Engineer: The target is a bacterial transcriptional antiterminator: MNTYQPLNCDLYDYLEIACMHGYRLQVELVDGPGFVARALDTHTAASKEEFLVLQTDEGRQDVRLDRLLAITPLDPGASFGRVELAGRVCSI

The starting design is an 87-residue minibinder: SNNNRLGLSPRQRRLIRIFMQRALALQRRVQAGGRVTRQELDDFADEIARALGHPKIAKFVEKKKARYAHSSPASVIGMLLRLLEHL

How does it sit?

Analyst: All structures and binding changes here are computed, and none is confirmed by measurement. The binder's third and fourth helices do most of the work. Its F60 covers target E16, I17 and M20, with its L6, L83 and L87 also gathered around M20. Binder K59, K63, K64, R67 and R82 form salt bridges across an acidic surface made of target D13, E16, D41 and E50.

Engineer: Identify the impact of mutating the binder's L to N at position 6 and R to W at position 67.

Analyst: Predicted binding strength falls sharply, and no reliable pose emerges. In the parent, loop residue L6 rests against target M20 and H21, while R67 lies along target Y12 and pairs with E50. Losing either the hydrophobic contact or the charge could be responsible.

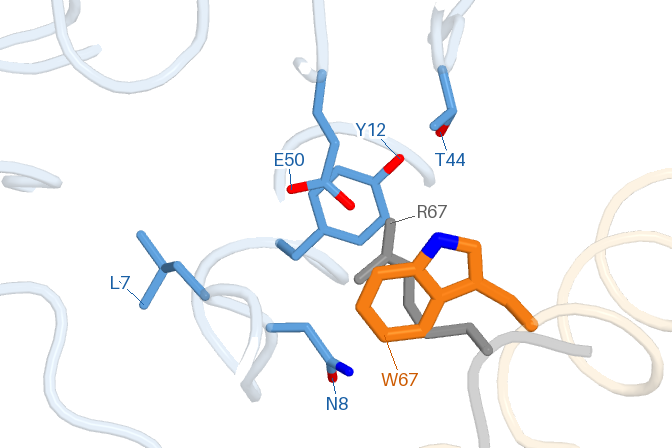
R to W at position 67, with the old side chain gray, the new one orange, and target residues including Y12 and E50 blue. These views use one predicted model apiece and draw its polar contacts as dashes; the discussion ignores those that don't recur across predictions.

Engineer: If the binder carried K to I at position 64 and H to N at position 86, would binding get stronger?

Analyst: Yes, it is predicted to, and this becomes the parent. I64 gives up salt bridges to target D13 and E16 but still touches both and adds Y12. N86, in the fourth helix, leaves target Y14 but retains hydrogen bonding to H21 and S79. Elsewhere, binder M79 meets target D13. Neither mutation can take sole credit.

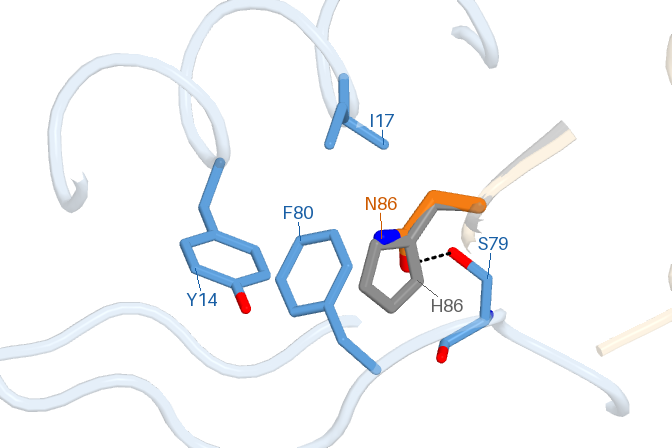
H to N at position 86, beside target Y14, I17, S79 and F80.

Engineer: Is complex formation favoured or disfavoured by L to M at position 6 with K to S at position 63?

Analyst: Strongly disfavoured, in the prediction. M6 keeps leucine's partners. K63, however, bridges to target D41 and hydrogen-bonds to T42, whereas the short serine bonds only to target E16. That lost reach and charge is the likelier cause.

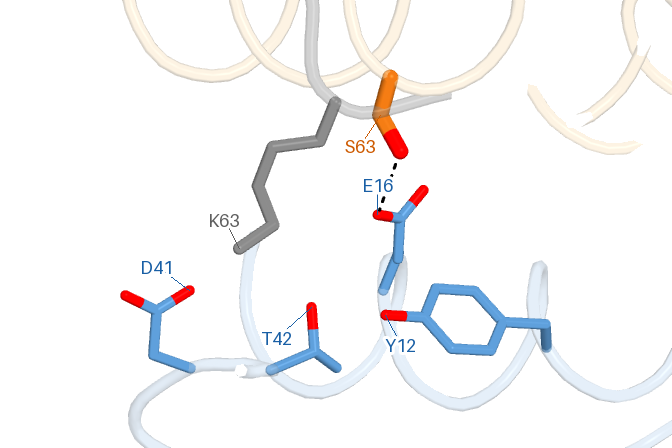
K to S at position 63, near target E16, D41 and T42.

Engineer: Is the variant with S to Q at position 1 and L to I at position 87 stronger or weaker than the parent?

Analyst: Weaker, as modelled. Q1 loses serine's contact with target S79, while I87, at the other end of the chain, still meets target M20. The lost contact or isoleucine's different branching may matter.

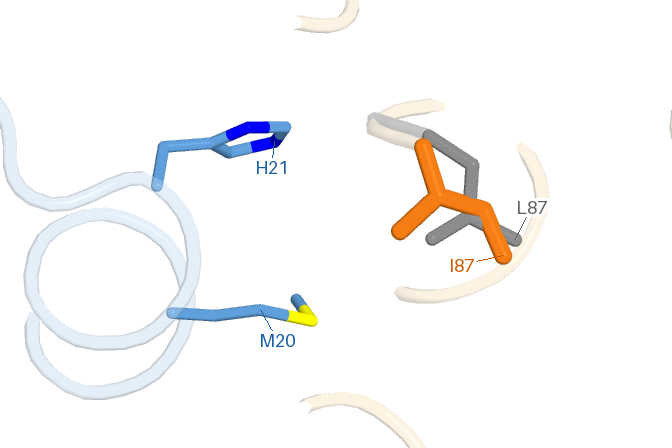
L to I at position 87, beside target M20 and H21.

Engineer: Is L to T at position 6 with K to E at position 63 an upgrade?

Analyst: No, a large predicted downgrade, without a dependable pose. Glutamate would put negative charge beside target E16 and D41, so repulsion is plausible. Threonine also offers less hydrophobic surface to target M20.

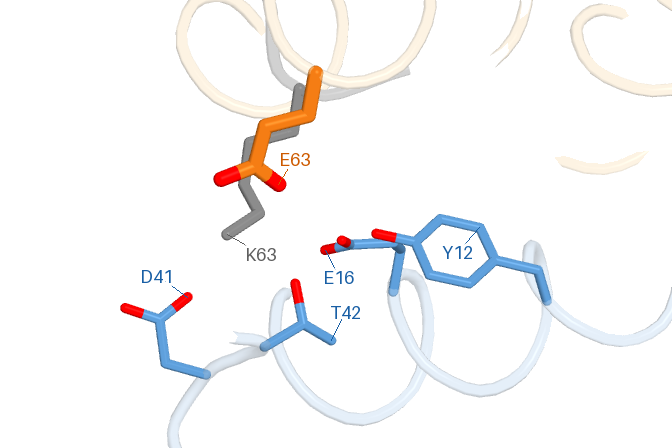
K to E at position 63, laid onto the parent's pose near target E16, D41 and T42.

Engineer: What is the impact of K to R at position 56 and I to Q at position 64?

Analyst: Computed binding strength increases, and both mutations pass into the parent. R56, in the third helix, stays against target M20 and adds a hydrogen bond to its backbone. Q64 leaves target E16, keeps Y12 and hydrogen-bonds to D13. Either new bond could contribute.

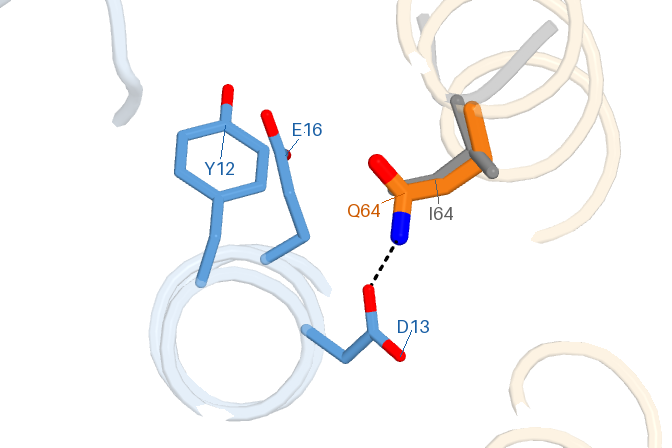
I to Q at position 64, beside target Y12, D13 and E16.

Engineer: Would R to Y at position 5 and R to N at position 67 strengthen binding?

Analyst: No, it is expected to weaken greatly. Loop position 5 only grazes the target with either residue. N67 merely brushes target E16, giving up arginine's contact with Y12 and salt bridge to E50, which probably matters more.

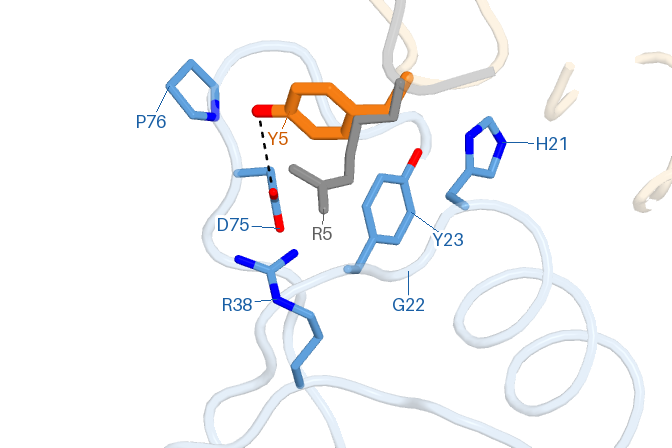
R to Y at position 5, near target H21, D75 and P76.

Engineer: Do N to S at position 2 and N to L at position 3 favour or disfavour the complex?

Analyst: Neither; predicted binding is about the same, and the parent stays. S2 skims target P76, where asparagine has no stable partner, and position 3 remains in faint contact with target H21 and D75. These loop positions seem to contribute little.

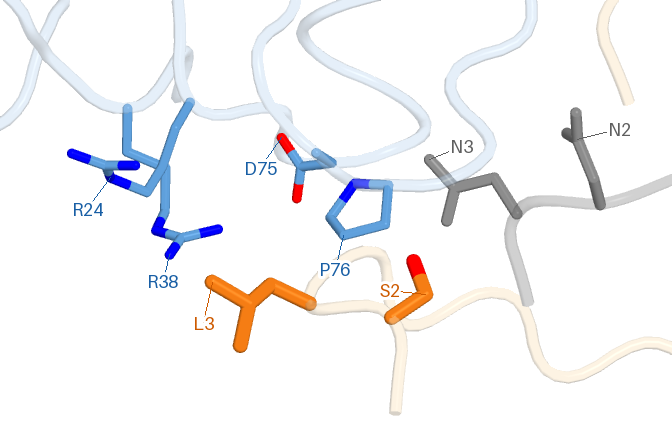
N to S at position 2 and N to L at position 3, with the parent laid onto the new pose near target D75 and P76.

Engineer: Does Q to Y at position 64 with R to H at position 82 make a stronger or weaker binder?

Analyst: Much weaker, by prediction. Y64 loses glutamine's hold on target Y12 and D13. R82 lies across target D10, D13 and Y14 with a salt bridge to D13, whereas the shorter, mostly neutral histidine only hydrogen-bonds to D13. Both losses may count.

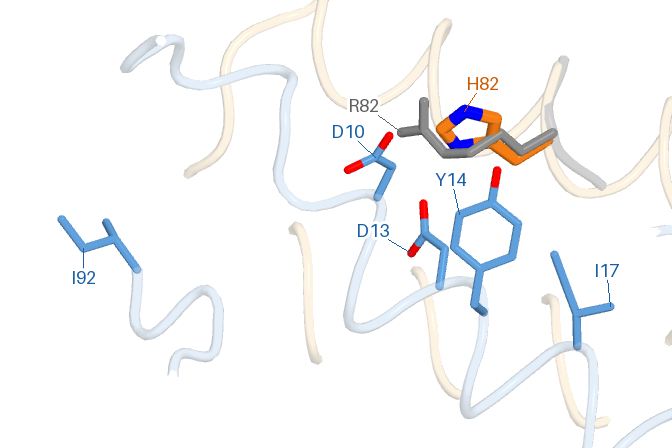
R to H at position 82, near target D10, D13 and Y14.

Engineer: Is Q to R at position 64 with R to F at position 82 an upgrade?

Analyst: No, a modelled downgrade. R64 gains salt bridges to target D13 and E16, while F82 sits against target D13, Y14 and I17 without arginine's charge. Binder M79 also loses target D13. The new bridges apparently fail to compensate.

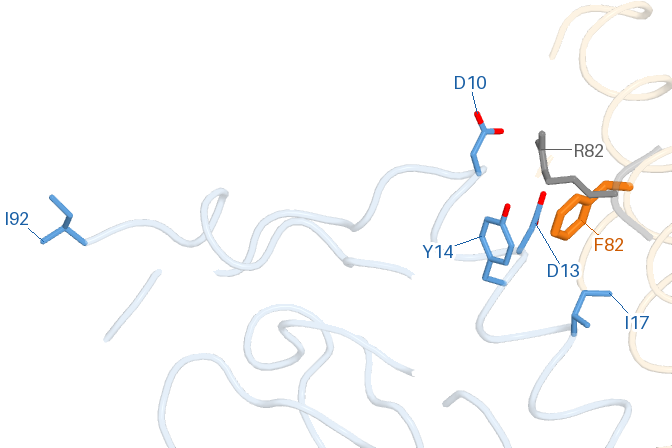
R to F at position 82, beside target D13, Y14 and I17.

Engineer: Identify the impact of Y to Q at position 68 and R to A at position 82.

Analyst: Predicted binding strength decreases. The parent holds target D13 through a hydrogen bond from Y68 and a salt bridge from R82. Both smaller replacements scarcely reach it, which probably explains the decline.

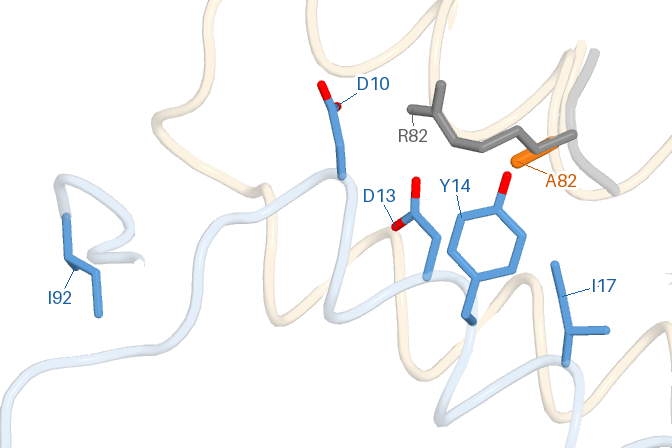
R to A at position 82, near target D13, Y14 and I17.

Engineer: If the binder carried Y to V at position 68 and L to F at position 83, would it bind more strongly?

Analyst: No, computed binding is far weaker. Valine lacks tyrosine's length and hydroxyl, and loses target D13. F83 still meets target M20, though its bulk may fit less well. This step cannot separate those effects.

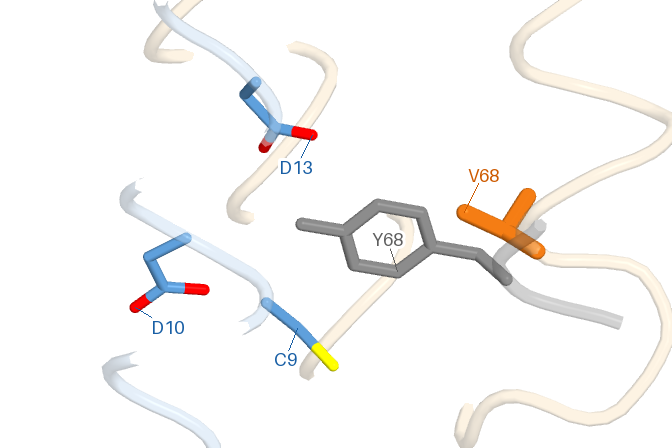
Y to V at position 68, near target C9, D10 and D13.

Engineer: Is the complex favoured or disfavoured by R to K at position 5 with R to Y at position 82?

Analyst: Heavily disfavoured, as modelled. K5 sits near target R38, where like charges may repel. Y82 lies against target D13, Y14 and I17 but cannot form arginine's salt bridge, and binder M79 again loses target D13.

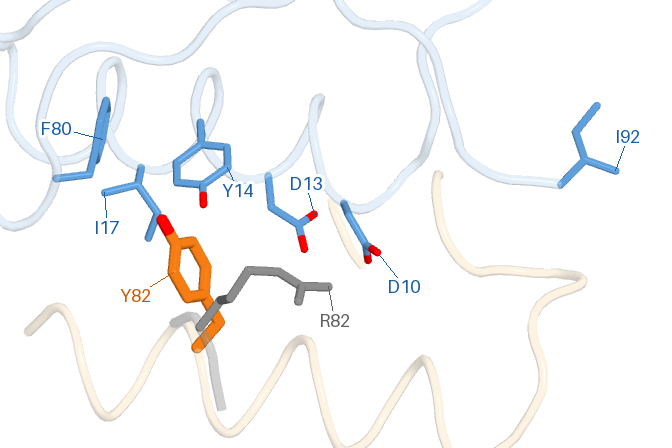
R to Y at position 82, beside target D13, Y14 and I17.

Engineer: Is the variant with R to W at position 56 and L to E at position 83 stronger or weaker?

Analyst: Far weaker in the prediction, with no trustworthy pose to inspect. Both parent residues touch target M20. Glutamate would bring charge against that hydrophobic side chain, and tryptophan may forfeit arginine's bond to its backbone.

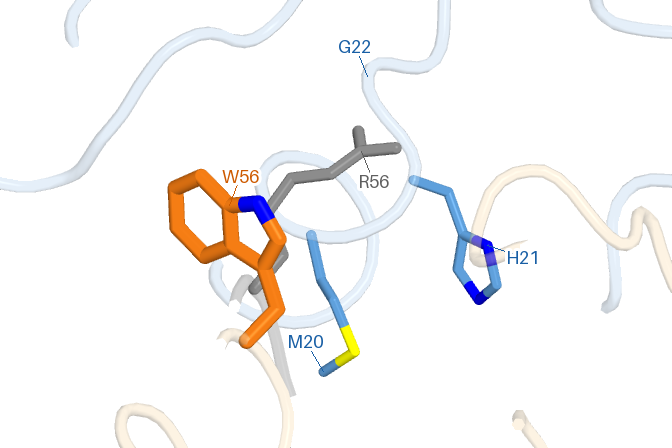
R to W at position 56, with target M20, H21 and G22.

Engineer: Is N to S at position 2 with Q to R at position 64 an upgrade?

Analyst: No, a predicted downgrade. Position 2 has no lasting contact either way, so suspicion falls on R64. Yet it keeps target Y12 and gains salt bridges to D13 and E16, so the contacts don't explain the loss.

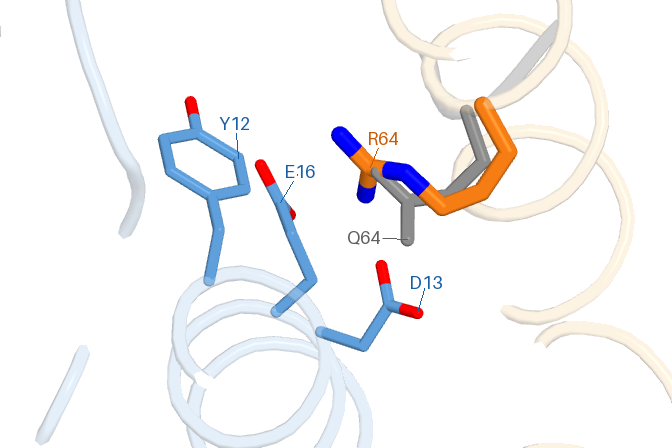
Q to R at position 64, beside target Y12, D13 and E16.

Engineer: What is the impact of I to L at position 57 and F to Y at position 60?

Analyst: Modelled binding strength decreases. L57 touches target M20 more fully, and Y60 keeps phenylalanine's partners, but binder M79 loses target D13. The added hydroxyl may be poorly suited beside target I17 and M20, though this step doesn't isolate it.

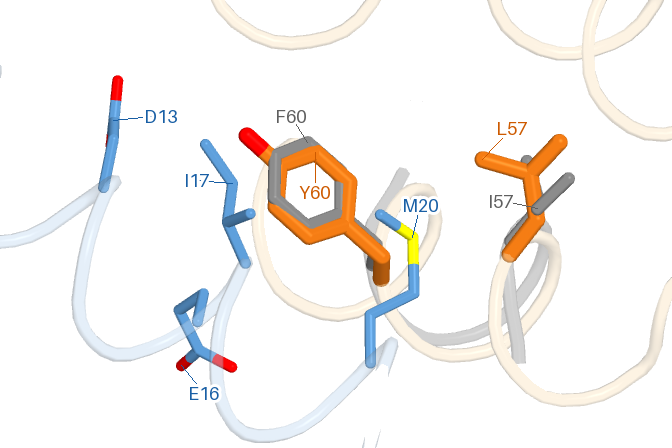
I to L at position 57 and F to Y at position 60, near target E16, I17 and M20.

Engineer: Which design is best overall?

Analyst: The one carrying K to R at position 56, K to Q at position 64 by way of isoleucine, and H to N at position 86. It is predicted to bind far better than the start, with a confidently modelled interface: SNNNRLGLSPRQRRLIRIFMQRALALQRRVQAGGRVTRQELDDFADEIARALGHPRIAKFVEKQKARYAHSSPASVIGMLLRLLENL

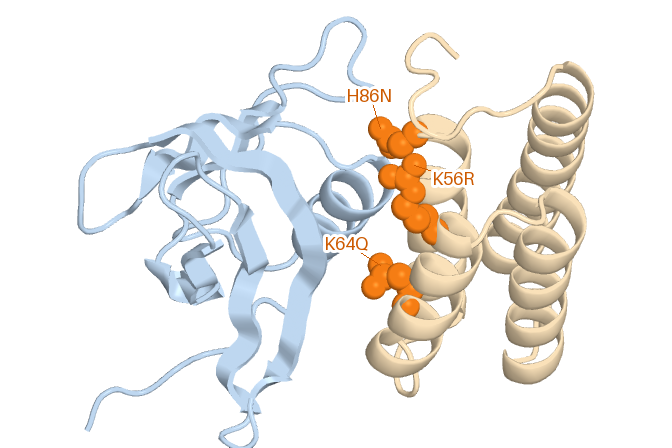
The whole final complex, with the target pale blue, the binder pale orange and side chains that differ from the start as orange spheres.

Engineer: What does this target want from a binder?

Analyst: The predictions favour hydrophobic cover around target M20, from binder L6, F60, L83 and L87, edged by hydrogen bonds from R56 and N86. They also favour long, positive side chains facing the acids: binder K59 and K63 for target D41, R67 for target E50, and R82 for target D13. Binder Y68 and Q64 supply neutral hydrogen bonds to that same aspartate.

Since the mutations come in pairs, advice on single positions is inference. Still, the predictions argue against acids at binder positions 63 and 83, shorter side chains at 63, 67, 68 and 82, and added polarity at 6 and 60. Extra positive charge isn't always favoured either: at position 64, glutamine appears preferable to arginine.